Minibinder variants against ribosome maturation factor RimM

The binder covered a patch of strands and loops on ribosome maturation factor RimM from Coxiellaceae. The strands presented a largely aliphatic surface with charged residues alongside. One loop offered small polar side chains, and others mixed aromatic rings with carboxylates.

Target sequence: MKPNDKVIIGRLARPYGLRGWIKVVSFTHPIDNLLNHPTWQIQHNNEWQPLKLQAGKLHEPFLVVKLENIDDPETAKHYTNDLIAIERRALGALKEGDYYWTDLIGLAVVNTHGIELGTVDSLIETGSNDVLVVRSKERERLIPYTSYTIQSIDLEKKIIVVEWDADF

Starting minibinder, 76 residues: GPTVEEVMREVKRLLKEKEGEITPDSVLTVEDENGKEYRFKLAIYYKQGEQTFLTIVKAVVLKMKLEGARDFKVRI

Modelled complex:
Amino acid sequence: MKPNDKVIIGRLARPYGLRGWIKVVSFTHPIDNLLNHPTWQIQHNNEWQPLKLQAGKLHEPFLVVKLENIDDPETAKHYTNDLIAIERRALGALKEGDYYWTDLIGLAVVNTHGIELGTVDSLIETGSNDVLVVRSKERERLIPYTSYTIQSIDLEKKIIVVEWDADF
Amino acid sequence: GPTVEEVMREVKRLLKEKEGEITPDSVLTVEDENGKEYRFKLAIYYKQGEQTFLTIVKAVVLKMKLEGARDFKVRI
């Protein structure tokens, strides 16, 4: 089975300013991690194409980026809602505690007593710690991604161990 | 609709009102106008701190907004 070649790290949003800058919705933690990758794959017109990241910054409360050859708002508008990815082989080692949302989605969540709590369905960005939406057959749990709560993450076994009461 | 500030104000009011009755096993419930409940042990507040608790409240408020809830109540 071939591994997935792309890791989705964000989405281009609306144009910002007059010089071709574009707002970005980040799917990384920290929120500005995606700015560390010099070449992005942009899903444009249902095809992946590489674009170089020329500049980017956190411009509270959002990220803005400048991509090569996008120099005005009319050109930038054509990229609204396009997904941003990097190739999986381009992933570097993340700092401890850093993660991509796509790596966490789908992992099984088990508490420290061995009780299965469900599977990571999505994440909620709060401006501080992200919150895992953990779903089982009949319930949904909101589990904060903090050093106290997250005990271990095994991406190969696809398991997250948490300190969390199964009743909540 | 619901805001983080409104929910936190109600939570803090109840924590003060019920001082002396609260234990780590006490349950905070946020209920939206459709009856959906978000339940948490107050141990989260006391063991993990106010910042972790605030993170949870932010997530609850976002969930309520996504589901179209316009009103809520809090109980302990």
């Amino acid at each position: 089975m071939k591994p997935n070649d792309k890791v989705i790290i964000g989405r281009l949003a609306r144009p910002y300013g007059l010089r071709g800058w574009i707002k970005v919705v980040s799917f990384t933690h920290p929120i500005d991690n995606l700015l560390n990758h010099p070449t992005w794959q942009i899903q444009h017109n249902n095809e992946w194409q590489p674009l170089k990241l020329q500049a980017g910054k956190l411009h509270e409360p959002f990220l803005v980026v400048k991509l090569e050859n996008i120099d005005d708002p009319e050109t930038a508008k054509h990229y609204t809602n396009d997904l941003i990815a990097i190739e999986r082989r381009a992933l570097g080692a993340l700092k401890e505690g850093d993660y991509y949302w796509t790596d966490l989605i789908g992992l099984a969540v088990v508490n420290t007593h061995g009780i299965e709590l469900g599977t990571v369905d999505s994440l909620i960005e709060t401006g501080s710690n992200d919150v895992l939406v953990v779903r089982s057959k009949e319930r949904e749990r909101l589990i904060p991604y903090t050093s106290y709560t997250i005990q271990s993450i095994d991406l190969e076994k696809k398991i997250i161990v948490v300190e969390w009461d199964a009743d909540f | 609709g619901p805001t983080v500030e409104e929910v936190m104000r109600e939570v803090k009011r109840l924590l003060k009102e019920k001082e002396g009755e609260i234990t780590p096993d006490s349950v905070l419930t946020v209920e939206d106008e459709n009856g959906k409940e978000y339940r948490f042990k107050l141990a989260i507040y006391y063991k993990q701190g106010e910042q972790t608790f605030l993170t949870i409240v932010k997530a609850v408020v976002l969930k309520m907004k996504l589901e179209g809830a316009r009103d809520f109540k809090v109980r302990i």

All structures and outcomes here were computed, so each ranking reflects a predicted interface rather than a measurement.

In the starting model, binder helix 3 lay across target Ile124, Val131 and Pro144 and reached the loop from Thr126 to Asn129. Binder helix 2 met target Tyr148, Thr149 and Trp164, while strand 2 made salt bridges to target Glu140 and Asp165. Each trial put one mutation into the incumbent, the best design so far, and was compared with it.

1. The mutation p.Arg39Tyr, in binder strand 2, ranked lower than the starting design. The arginine had only grazed target Asp167 and Phe168, yet the tyrosine variant could not be placed reliably. Losing a positive charge near an acidic loop may have mattered, though such marginal contacts explain little.

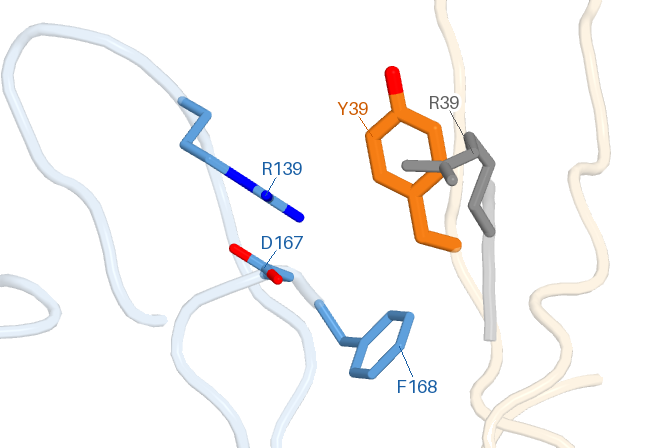
The p.Arg39Tyr site, with the old side chain in gray, the new one in orange, and target Arg139, Asp167 and Phe168 in blue. Here and below, any dashes link polar atoms that lie close in one sampled model; only those that persist from model to model count as bonds in the text.

2. With p.Val27Gln, in binder strand 1, the rank was essentially unchanged, and the starting design stayed. Valine and glutamine both rested against target Phe168, which suggests that glutamine's methylenes could stand in for a small hydrophobic side chain.

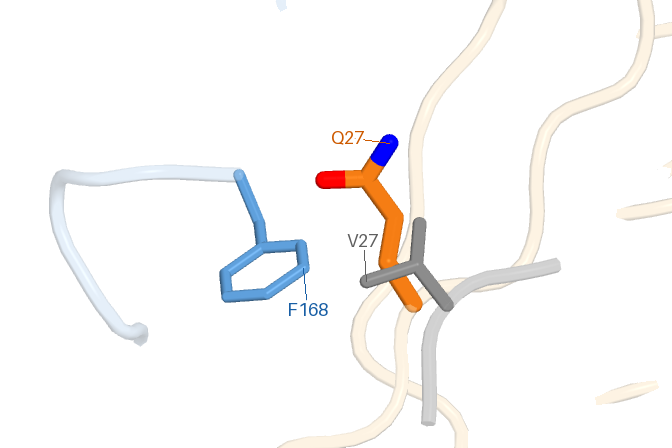
Binder p.Val27Gln beside target Phe168.

3. In binder helix 2, p.Ile44Asp was predicted to bind worse and was dropped. Isoleucine had lain against target Trp164, whereas the aspartate variant had no dependable placement. A short carboxylate is costly to desolvate and was probably a poor partner for the indole.

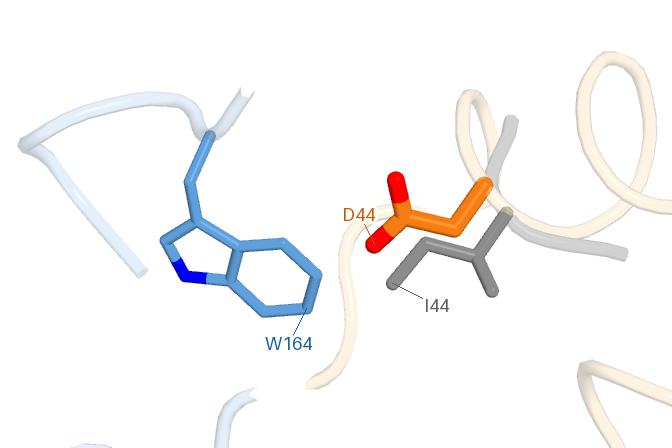
Binder p.Ile44Asp with target Trp164, the variant superposed on the earlier design's pose.

4. In binder strand 2, p.Lys41Phe ranked worse and was set aside. Lysine had touched target Phe168 and formed a salt bridge with Asp165; with phenylalanine, the binding mode became uncertain. The ring could not keep that charge pair, and the nearby target aromatic apparently offered no compensation.

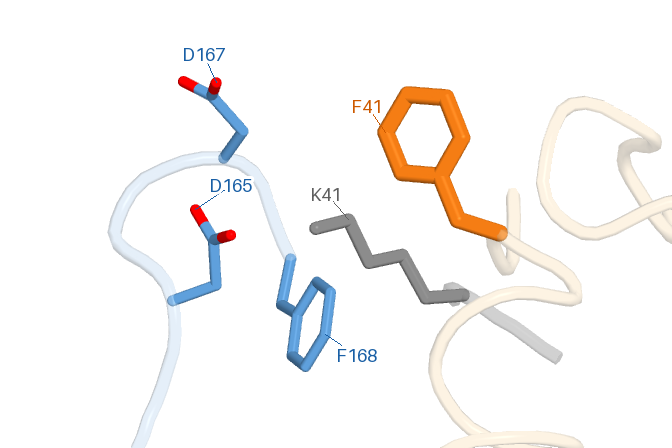
Binder p.Lys41Phe near target Asp165, Asp167 and Phe168.

5. The helix 2 mutation p.Gln48Glu ranked about level with the incumbent and was not adopted. Glutamine had leaned on target Tyr148 and hydrogen-bonded to Thr149. Glutamate, nearly identical in shape, kept both contacts and added a hydrogen bond to target Thr146, whose benefit may have been offset by desolvating the charge.

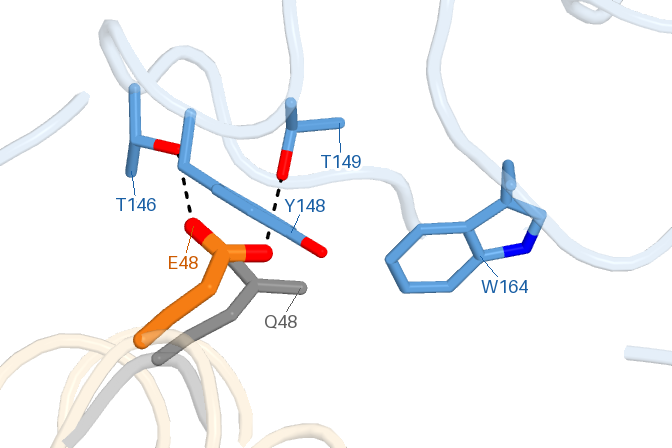
Binder p.Gln48Glu among target Thr146, Tyr148, Thr149 and Trp164.

6. In binder helix 3, p.Ala59Met ranked far lower, leaving the starting design in place. The alanine methyl had sat against target Ile124 and Val131, and no convincing complex emerged with methionine. The helix probably approached the strands too closely here to admit a long side chain.

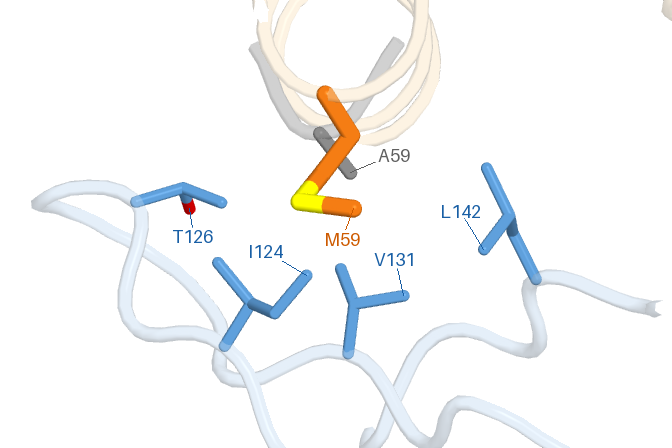
Binder p.Ala59Met with target Ile124, Thr126, Val131 and Leu142.

7. Also in helix 3, p.Gln51Arg ranked higher and became the incumbent. Neither glutamine nor arginine held a persistent contact with the target, although binder Lys58 gained a hydrogen bond to the backbone of target Thr126. Extra positive charge may have suited the acidic target, but the contacts gave no direct explanation.

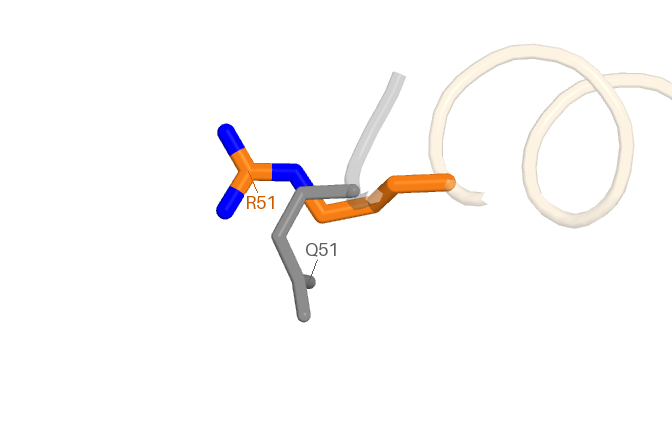
Binder p.Gln51Arg, with no target residue near enough to be drawn.

8. On the Arg51 background, p.Gln48Asn was predicted to bind far worse and was discarded. In this incumbent's model, binder Gln48 lay against target Trp164 and Phe168; with asparagine, the binder's position was unresolved. Removing a methylene pulls the amide toward the helix, plausibly leaving too little nonpolar surface for those rings.

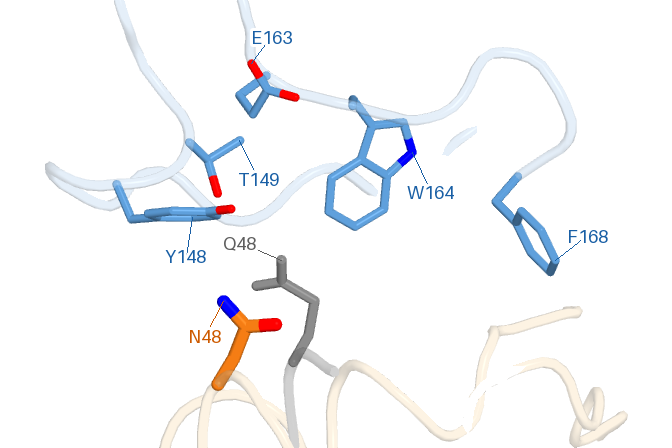
Binder p.Gln48Asn with target Tyr148, Thr149, Glu163, Trp164 and Phe168.

9. Introducing p.Ala43Trp into binder helix 2 lowered the rank, so alanine stayed. It had brushed target Phe168, whereas tryptophan only skimmed Tyr148. The binder shifted, and its Gln48 gained a hydrogen bond to target Thr149. The indole seemed to displace the binder without finding much packing of its own.

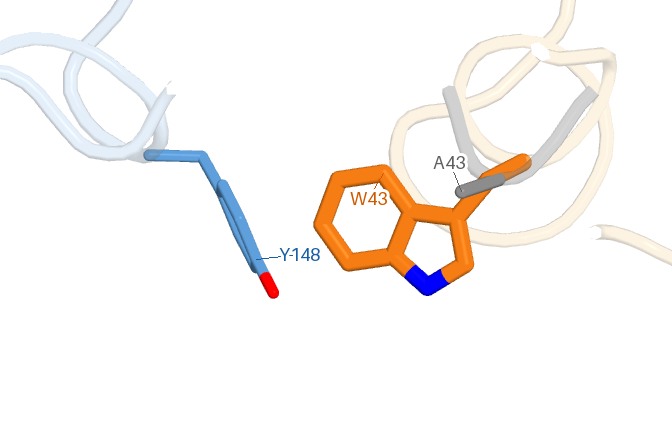
Binder p.Ala43Trp beside target Tyr148, the old binder superposed on the new pose.

10. The strand 2 mutation p.Lys41Arg ranked worse and was not kept. Lysine had made only glancing contact with target Asp167 in this incumbent, while arginine formed a salt bridge with Asp165 and lay against Phe168. These apparently richer contacts did not account for the result.

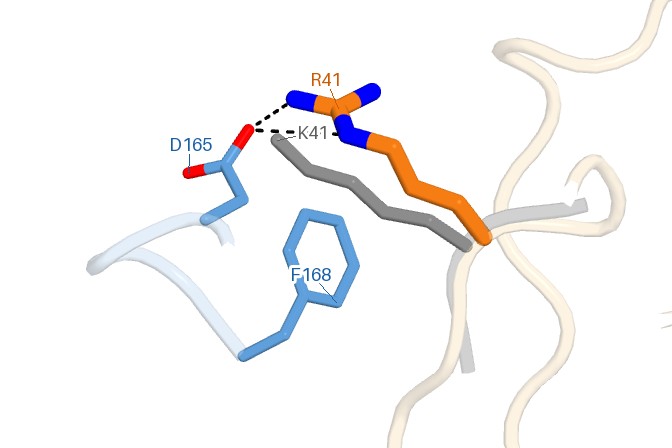
Binder p.Lys41Arg with target Asp165 and Phe168, the old binder superposed on the new pose.

11. In helix 3, p.Ala59Ser was predicted to bind worse, and the incumbent stood. Serine kept alanine's contacts with target Ile124 and Val131, and binder Arg39 gained a hydrogen bond to the backbone of target Asp167. Burying a hydroxyl against aliphatic groups was the likely cost. Together with the methionine result, this suggested a site for something both small and nonpolar.

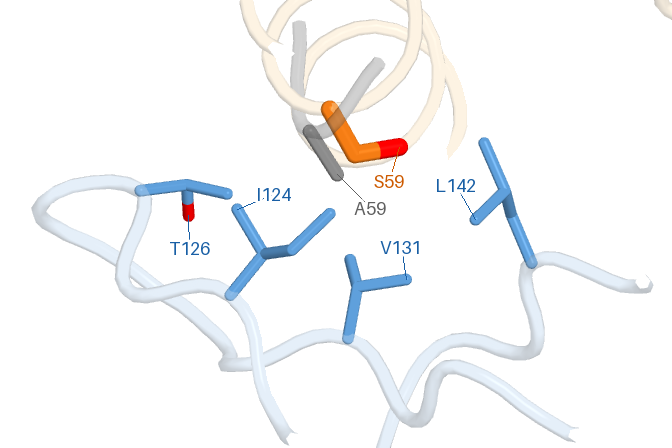
Binder p.Ala59Ser among target Ile124, Thr126, Val131 and Leu142.

12. With p.Gln48Ile, in helix 2, the design ranked far worse and was dropped. Glutamine had met target Trp164 and Phe168, but the isoleucine variant gave no trustworthy arrangement to inspect. Branching at the beta carbon may have suited neither the helix nor the space beside those rings.

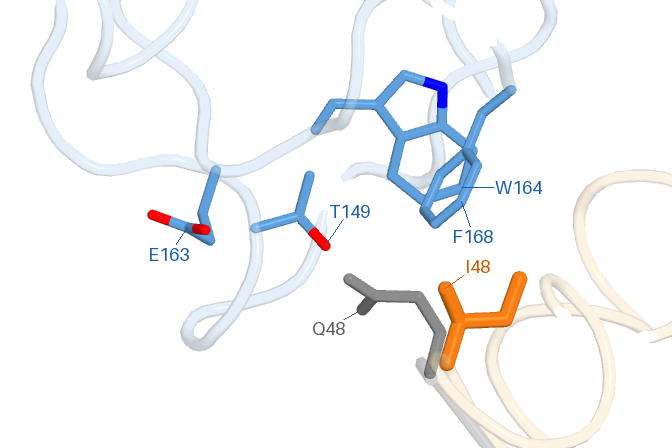
Binder p.Gln48Ile with target Thr149, Glu163, Trp164 and Phe168, the variant superposed on the earlier design's pose.

13. At the same position, p.Gln48Leu ranked better and joined Arg51 in the incumbent. Leucine retained the contacts with target Trp164 and Phe168 and added Tyr148. Binder Lys41 settled against target Asp167 and binder Ala43 against Phe168, while binder Lys58 lost its hydrogen bond to Thr126. Shape probably mattered alongside hydrophobicity: leucine, like glutamine and glutamate, extends two aliphatic carbons without beta branching, which neither asparagine nor isoleucine does, and it then presents a nonpolar tip to the aromatics.

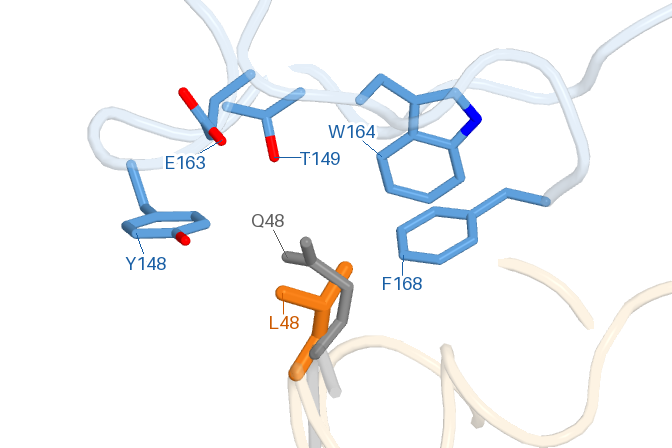
Binder p.Gln48Leu among target Tyr148, Thr149, Glu163, Trp164 and Phe168.

14. The helix 3 mutation p.Val60Ala was predicted to bind far better and was carried forward with Leu48 and Arg51. Both valine and alanine only just reached target Leu142, so the changes lay elsewhere. Binder Tyr38 gained a hydrogen bond to target Glu140 and contact with Leu142, and binder Lys47 gained a salt bridge to target Glu163. Binder Lys41 lost its packing against Asp167 and Phe168. The smaller side chain may have let its neighbours seat more closely on the target.

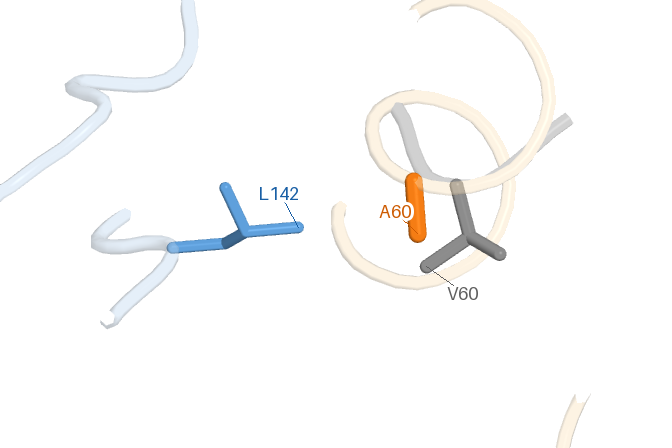
Binder p.Val60Ala beside target Leu142.

15. Placing p.Thr55Phe in helix 3 sent the rank far lower, and threonine was retained. It had nestled against target Thr126 and Asn129 and hydrogen-bonded to Ser128, whereas the phenylalanine variant had no well-defined position. A large ring without a hydroxyl was presumably a poor match for this polar loop.

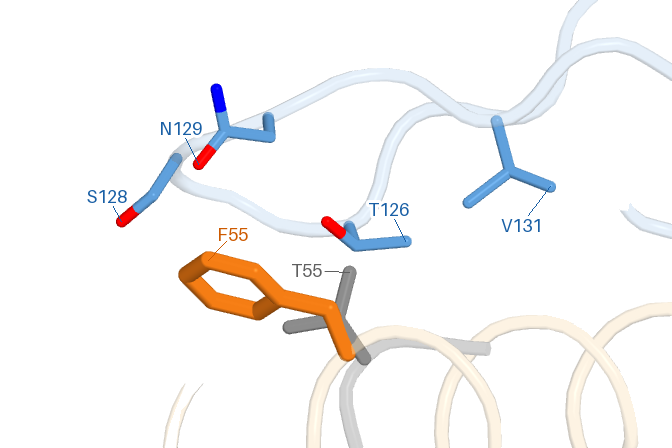
Binder p.Thr55Phe with target Thr126, Ser128, Asn129 and Val131.

16. In helix 2, p.Lys47Phe ranked lower and was not adopted. Lysine had lain along target Tyr148 and Phe168 while pairing with Glu163; phenylalanine made no lasting target contact. A flexible chain with a charged tip apparently served both rings and carboxylate in a way the rigid aromatic could not.

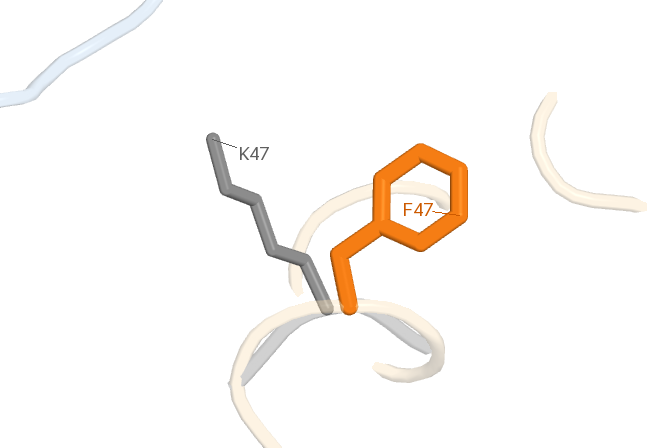
Binder p.Lys47Phe, the old binder superposed on the new pose, with no target residue near enough to be drawn.

The best design overall came from trial 14 and carried p.Gln48Leu, p.Gln51Arg and p.Val60Ala. It ranked far higher than the start, and its interface was predicted with confidence.

Final sequence: GPTVEEVMREVKRLLKEKEGEITPDSVLTVEDENGKEYRFKLAIYYKLGERTFLTIVKAAVLKMKLEGARDFKVRI

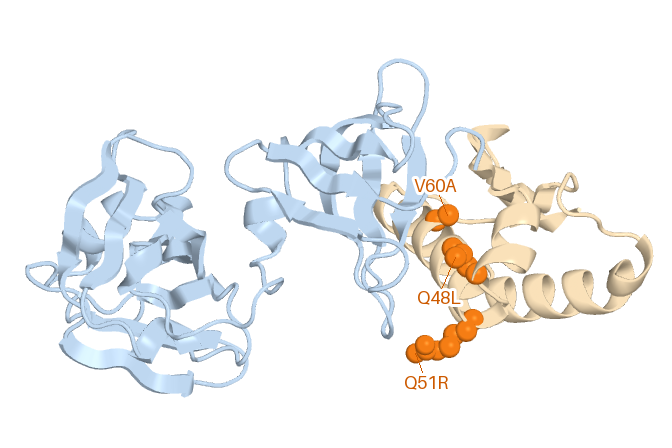
The whole final complex, with the target in pale blue, the binder in pale orange, and side chains that differ from the start as orange spheres.

Against the target's aromatic group of Tyr148, Trp164 and Phe168, the predictions favored aliphatic surface from binder helix 2: Ile44, Leu48 and Lys47, the last also pairing with target Glu163. On binder helix 3, they favored small, polar Thr55 at the target's Ser128 loop and small, nonpolar Ala59 over Ile124 and Val131. Binder Ala60 and Arg51 were preferred despite little direct contact. On strand 2, Lys41, finally paired with target Asp167, outranked both replacements.

Other binder residues carried the modelled interface but were never varied. Thr52 and Ile56 covered target Pro144, Leu62 and Lys63 covered Ile124, and Tyr38 and Phe40 covered Leu142. Binder Tyr38 and Lys63 also made polar contacts with target Glu140, and Lys58 with the Thr126 backbone.

The predictions disfavored aspartate at binder position 44, asparagine or isoleucine at 48, and added bulk or polarity at 59. Every aromatic introduced, at 39, 41, 43, 47 or 55, ranked lower. What they favored on this surface was closely fitting aliphatic side chains, with lysines kept beside the target's carboxylates.